User: The target is a bacterial TfoX N-terminal domain-containing protein, and the binder is an antibody Fv.

Target: MRKSLGSGSKGWRRAGDDDGDGDGEGALVNSFVDYVLDQLHRLGSVEAKAMFGGHGLYCGGVFFAIIAAGRLYFKTDAASRPDYEGREMAAFRPNPKQTLKTYYEVPVEVLEDDEELSAWAERALAAAES

Starting design: VH: QVQLQESGPGLVKPSETLSLTCTVSGFIPSNAFLHWVRQAPGKGLEWLGVIIVDGLSQYNTPFTSRLTISVDTSKNQFSLKLSSVTAADTAVYYCARGYFTYFDHWGQGTLVTVSS VL: EIVLTQSPDFQSVTPKEKVTITCRASQSVGRYLHWYQQKPDQSPKLLIKHASTLASGIPSRFSGSGSGTDFTLTINSLEAEDAATYYCQQTVSAIYTFGQGTKLEIK

Folding the sequences together gives this model.
Amino acid sequence: MRKSLGSGSKGWRRAGDDDGDGDGEGALVNSFVDYVLDQLHRLGSVEAKAMFGGHGLYCGGVFFAIIAAGRLYFKTDAASRPDYEGREMAAFRPNPKQTLKTYYEVPVEVLEDDEELSAWAERALAAAES
Amino acid sequence: QVQLQESGPGLVKPSETLSLTCTVSGFIPSNAFLHWVRQAPGKGLEWLGVIIVDGLSQYNTPFTSRLTISVDTSKNQFSLKLSSVTAADTAVYYCARGYFTYFDHWGQGTLVTVSS
Amino acid sequence: EIVLTQSPDFQSVTPKEKVTITCRASQSVGRYLHWYQQKPDQSPKLLIKHASTLASGIPSRFSGSGSGTDFTLTINSLEAEDAATYYCQQTVSAIYTFGQGTKLEIK
């Protein structure tokens, strides 16, 4: 079942499915992290770790993605970056003074299609290992 | 085999900035994590923070206002700056490298003494 | 902050004996628990990663076990060169922490 994430939105909620133990902000962030991990199931064992003010994603010990403020960013290289730029995706800005030029936001239509997301993630893994 | 080596002044005056550089043999891989760890005399290991090649960093809570870690891949170097030092900052400083969580390579360490 | 408490703080050991060092975390760290060896006047060296995986080049007499909050480093048939201080480390949280250390000395 697809959750509505809207472009640039972090509005999805676990309405009525709170086991009563998370704080509100933690529950929303954890829900998006869980959604992304579920969408990446085709990669096998993907892990999330709280870091850098958000979450880092790892597969096979390779750090390849960042989740921050309800958005997903993949590591890019010269071969993959044009696909992000062609969809007008922006480089990750962790704060107003800094831009990480090799991490780009994943388009929502890719995020919501687990076959496409897996293909883009495999290129992110390759970029992280190069 | 990867080698890391710390360099910088061994003596720093109180209230000044401690500045160290770690040089990585060969090159710094694009997915490398570089850490700084210190060890006060007779004490255990204290993690200070990490930077990835892209410049994203995470600092240990007590150091967030005083610590800056930076990376220069063209020189194969990472740097540490710790401002407003006191005698409590006297320690052996290590740089270390990993790829995600654990540290697979450590520098030899350099003693920095904070004294008038 | 996740606190790691090692036991014992110090142990005097005889060569060829089996040695066990424990590390207890104040909250679950899953499998993100690593062990380092630090000999006098040397930098630390990775020994065990992810609770139980032996690091490259580490002798098979070393082994690690545990998950969650309770972890063990075992040295089967201790050798004189194993005299060192041993540290556990967690990397599950954004803020990494080390245990206080366990010093092994040879009798």

Where does the antibody sit?

Expert: It covers target strands and loops around K49, M51, F52, Y58, F63 and K75, and reaches a helix end at A128. Numbering is sequential along each chain. All structures and binding effects here are computed, not measured.

User: What does heavy N31D + heavy S57M + heavy Q58Y + light R31Q do?

Expert: It scores far below the starting design, which remains the parent. In the parent, heavy N31 and Q58 hydrogen-bond to the target backbone at A128 and F52 respectively, while heavy S57 grazes F52 and light R31 has no stable contact. The mutant cannot be placed reliably, so its contacts are unknown and no single swap takes the blame.

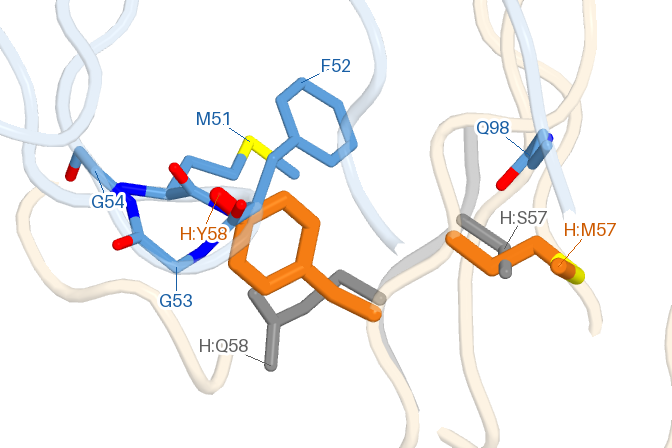
Heavy Q58Y and S57M overlaid on the parent's pose near target F52, with old side chains gray, new ones orange and target residues blue. Only one of the repeated predictions is pictured each time, with dashes for its possible hydrogen bonds; the description keeps to bonds found in a majority of the models.

User: And heavy S30N?

Expert: This mutant is predicted to bind better and becomes the parent. In CDR-H1, serine hydrogen-bonds to the backbone of target A128 and S130. Asparagine bonds to that of A127 and A128 and also rests against A128, so its longer polar side chain may fit the helix end better. Heavy L56 also gains contact with target F92.

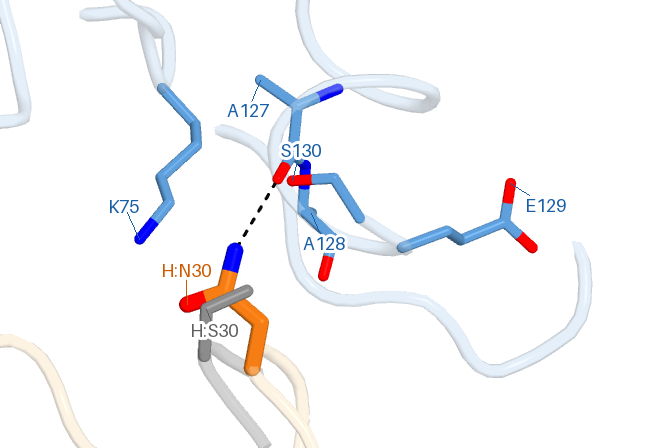
Heavy S30N beside target A127, A128 and S130.

User: How about heavy N30Y + heavy N31V + heavy I52Y + light S93M?

Expert: The calculation strongly disfavors it. The parent's heavy N30 and N31 hydrogen-bond to the helix end, heavy I52 lies against target F52 and F63, and light S93 skims target K49 and A50. Lost polar contacts or crowding could be responsible, but there is no dependable mutant structure to check.

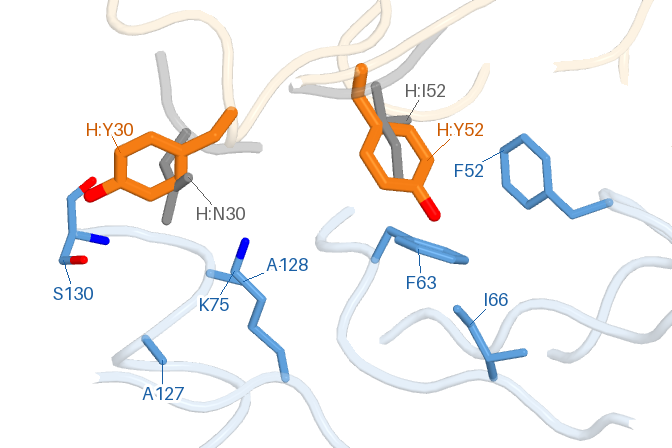
Heavy N30Y and I52Y overlaid on the parent's pose near target F52, F63 and A128.

User: What about heavy N30I?

Expert: It scores below the parent. Isoleucine touches target S130 but gives up the hydrogen bonds to the A127 and A128 backbone. A hydrocarbon side chain cannot make such bonds, which probably explains the drop.

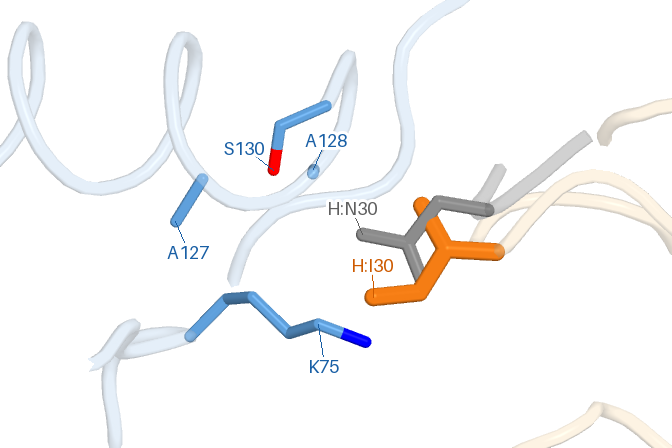
Heavy N30I beside target A127, A128 and S130.

User: And heavy N30S + heavy F100I + light Y32R + light Y96D?

Expert: It scores about level with the parent, which stays. Heavy S30 returns to its starting contacts, and heavy L56 loses target F92. Heavy I100 keeps target Y58, trades G61 for F63 and adds a backbone hydrogen bond to K49. Light R32 and D96 form salt bridges with target E47 and K49 respectively, where the tyrosines make hydrogen bonds, and R32 also bonds to target Y58. Gains and losses may cancel.

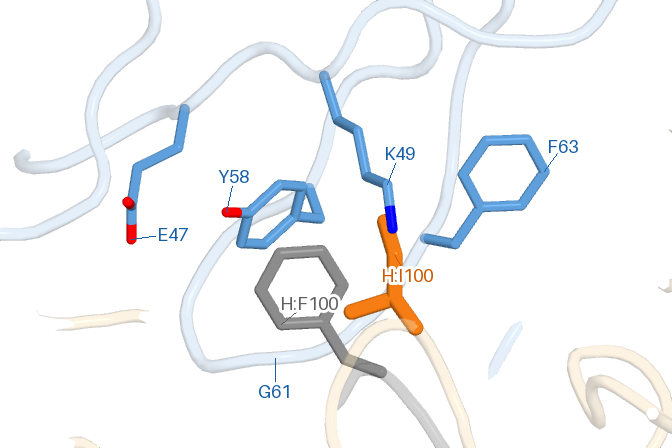
Heavy F100I among target K49, Y58, G61 and F63.

User: What happens with heavy N31R + heavy I52L + heavy Y99F + light A94Y?

Expert: It is predicted to bind much worse. In the parent, heavy N31 and light A94 pair backbone to backbone with target A128 and A50, heavy I52 meets target F52 and F63, and heavy Y99 brushes target G61. Bulkier side chains might disrupt those close backbone pairings, though the mutant's placement is uncertain.

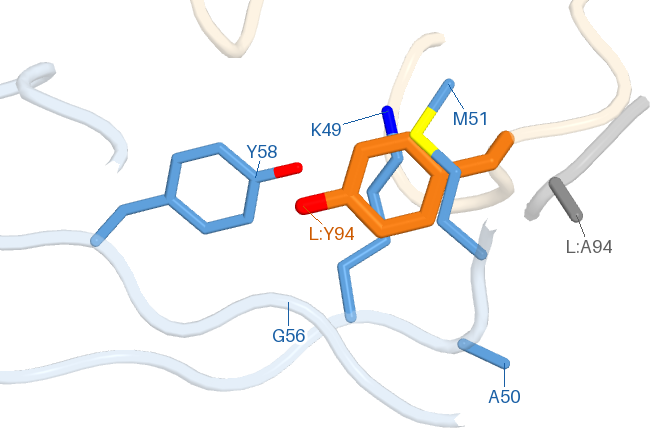
Light A94Y overlaid on the parent's pose near target K49, A50 and M51.

User: And heavy F33I + heavy D54I + heavy L56V + light S93Q?

Expert: This scores far below the parent, with no trustworthy structure. The parent's heavy F33 contacts target M51, Y58 and F63, and heavy L56 nestles among target F52, I66, F92, P94 and L100. Both shrink, while heavy D54I removes the charge that pairs with target K75. Any of these could matter, probably more than the swap at peripheral light S93.

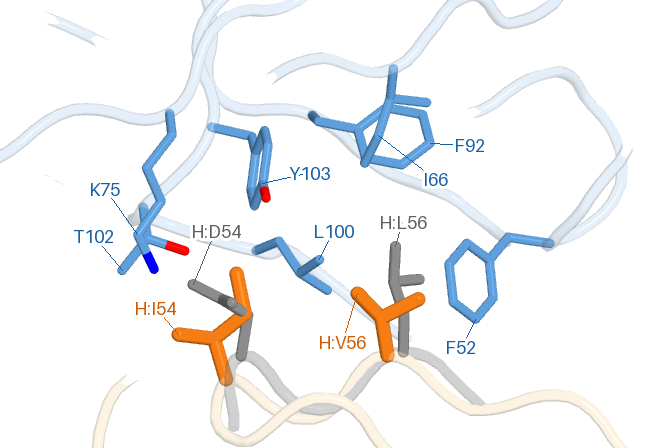
Heavy L56V and D54I overlaid on the parent's pose near target F52, K75 and L100.

User: How does heavy S57T + heavy F103I + light R31K + light Y96D fare?

Expert: The calculation favors it, and all four swaps carry forward. Light Y96 hydrogen-bonds to target K49 and lies against K49 and M51, whereas D96 only grazes K49. Light S93 gains a backbone hydrogen bond to that lysine. Heavy 57 still just brushes target F52, and the other two positions make no stable contact before or after. These contacts do not clearly explain the gain.

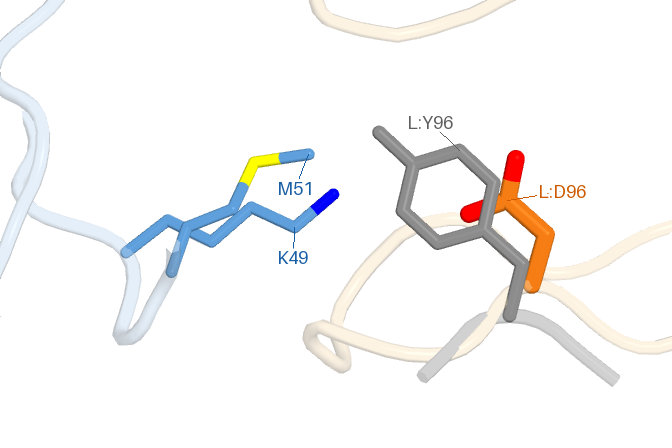
Light Y96D beside target K49 and M51.

User: What about heavy I52T?

Expert: Predicted binding is essentially unchanged, so the parent keeps isoleucine. The smaller threonine in CDR-H2 retains target F52 but loses F63. Neighbors may compensate: heavy L56 picks up F63, heavy F33 picks up F52, and heavy D54 gains a hydrogen bond to target Y103 while losing contact with L100.

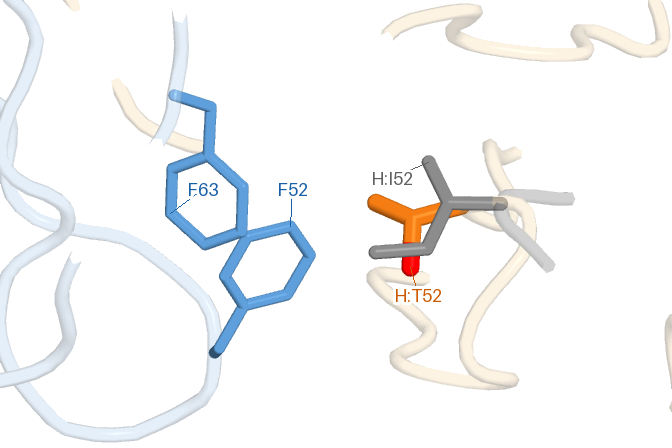
Heavy I52T beside target F52 and F63.

User: And heavy I52F + heavy D54N + heavy Q58F + heavy Y99N?

Expert: It is strongly disfavored by the calculation. Asparagine cannot keep heavy D54's salt bridge to target K75, and phenylalanine lacks the amide with which heavy Q58 bonds to the target F52 backbone. Heavy 52 also grows beside target F52 and F63, while heavy Y99 has little contact to lose. Without a reliable placement, these are only possible causes.

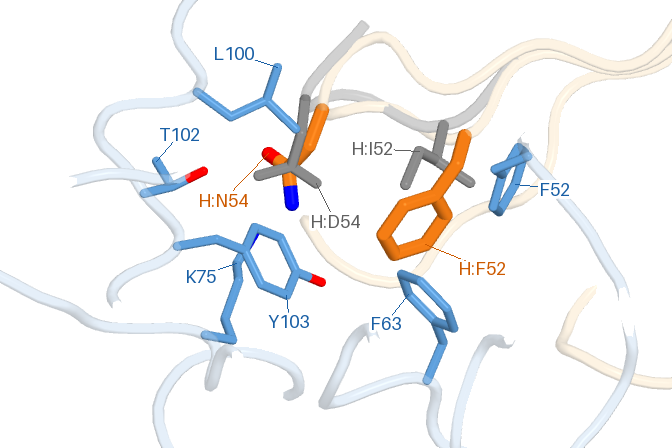
Heavy D54N and I52F overlaid on the parent's pose near target F52, F63 and K75.

User: What does heavy F100I do alone?

Expert: It scores above the parent and replaces it. In CDR-H3, phenylalanine contacts target K49, Y58 and G61. Isoleucine sits against K49, M51, Y58 and F63, and its backbone hydrogen-bonds to K49. The branched shape seems to fit this largely hydrophobic patch better, a benefit the accompanying swaps may mask in the earlier mutant. Heavy T101 and light Y32 also gain contact with target Y58, while light S93 loses its bond to K49.

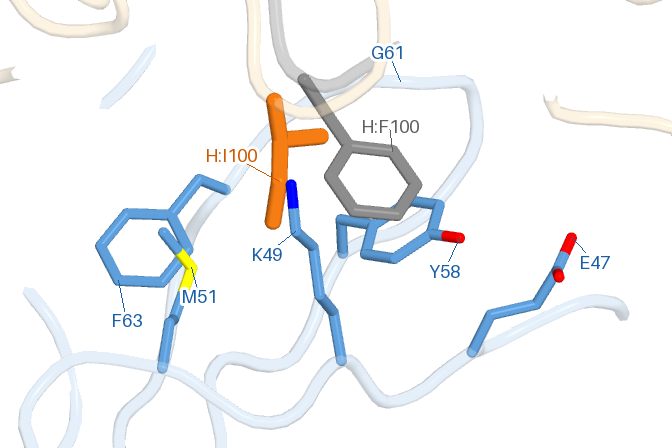
Heavy F100I among target K49, M51, Y58 and F63.

User: How about heavy N30L + heavy L56Q + heavy Y99N + light Q27Y?

Expert: This mutant is predicted to bind far worse, and its contacts cannot be assigned. Leucine cannot reproduce heavy N30's side-chain hydrogen bonds, and glutamine is polar where heavy L56 meets target F52, F92, P94 and L100. Both are plausible costs, since heavy Y99 and light Q27 have little or no target contact.

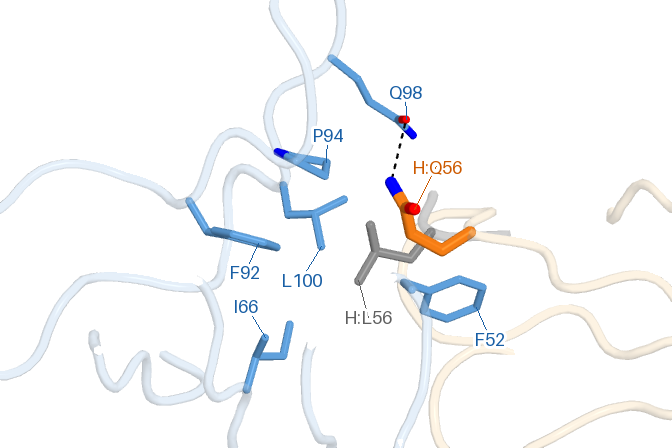
Heavy L56Q near target F52, F92, P94 and L100.

User: And heavy G55S?

Expert: It scores far below the parent. The backbone of this CDR-H2 glycine hydrogen-bonds to target Q98, while the serine mutant has no dependable placement. Glycine allows backbone angles and close approaches that other residues resist, so even a small side chain may distort the loop.

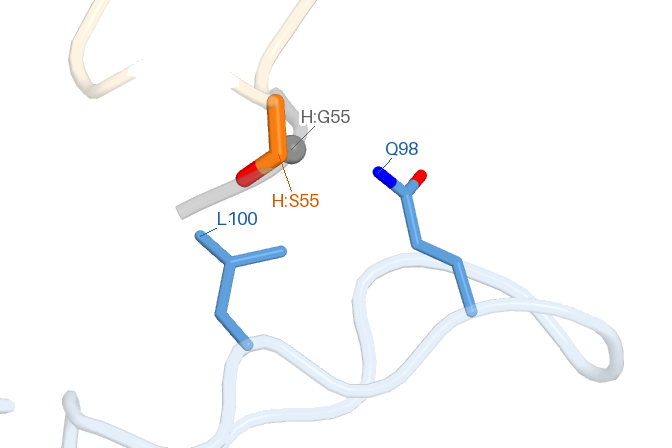
Heavy G55S near target Q98 and L100.

User: What about heavy N31E + heavy F33Y + heavy D54Y + light S93D?

Expert: The calculation disfavors it by a wide margin. The swaps alter heavy N31 against target A128, add a hydroxyl to heavy F33 beside target M51 and F63, and remove the acid facing target K75. Light S93 makes only glancing contact. The mutant's structure is too uncertain to separate these effects.

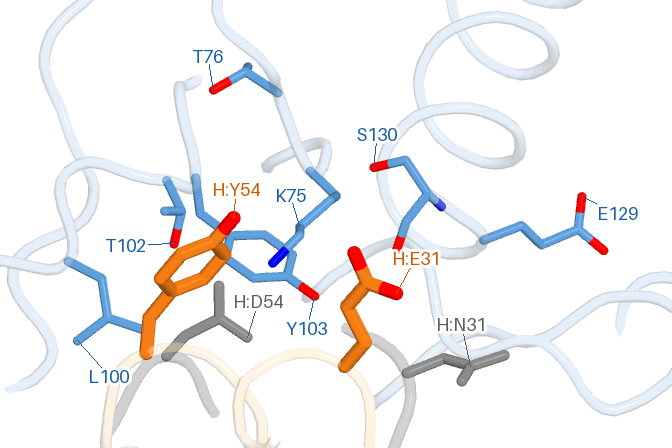
Heavy D54Y and N31E overlaid on the parent's pose near target K75, Y103 and E129.

User: Which design ranks highest overall?

Expert: The one carrying heavy S30N + heavy S57T + heavy F100I + heavy F103I + light R31K + light Y96D. It is predicted to bind far better than the start, with a confidently modelled interface.

Its sequence: VH: QVQLQESGPGLVKPSETLSLTCTVSGFIPNNAFLHWVRQAPGKGLEWLGVIIVDGLTQYNTPFTSRLTISVDTSKNQFSLKLSSVTAADTAVYYCARGYITYIDHWGQGTLVTVSS VL: EIVLTQSPDFQSVTPKEKVTITCRASQSVGKYLHWYQQKPDQSPKLLIKHASTLASGIPSRFSGSGSGTDFTLTINSLEAEDAATYYCQQTVSAIDTFGQGTKLEIK

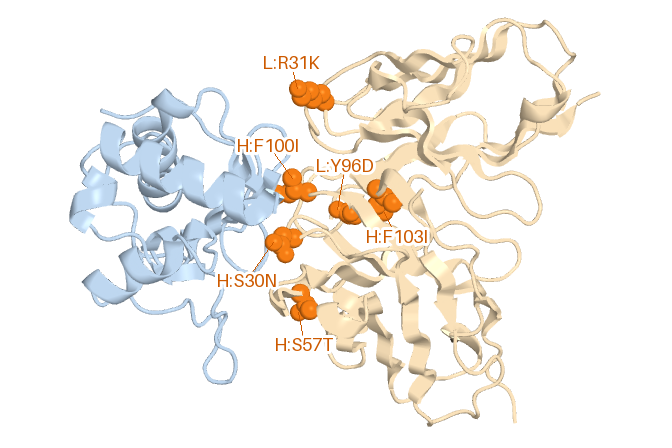
The whole final complex, with the target pale blue, the binder pale orange and side chains that differ from the start as orange spheres.

User: What does this target want from a binder?

Expert: The predictions favor a hydrophobic center with polar edges. Heavy F33, I52, L56 and I100 cover the patch around target M51, F52, Y58 and F63. Single swaps support isoleucine over phenylalanine at heavy 100, hydrogen-bonding asparagine at heavy 30 and glycine at heavy 55, while heavy 52 tolerates threonine.

The top model also keeps an acid at heavy 54 for target K75, side-chain hydrogen bonds from heavy Q58 and light Y32, and backbone bonds from heavy N31 and light T91.

The predictions argue against a hydrophobic residue at heavy 30 or even a small side chain at heavy 55. Replacing heavy N31, F33, D54, L56 or Q58, or putting an aromatic ring at heavy 52, also looks risky, though that evidence comes only from combined swaps.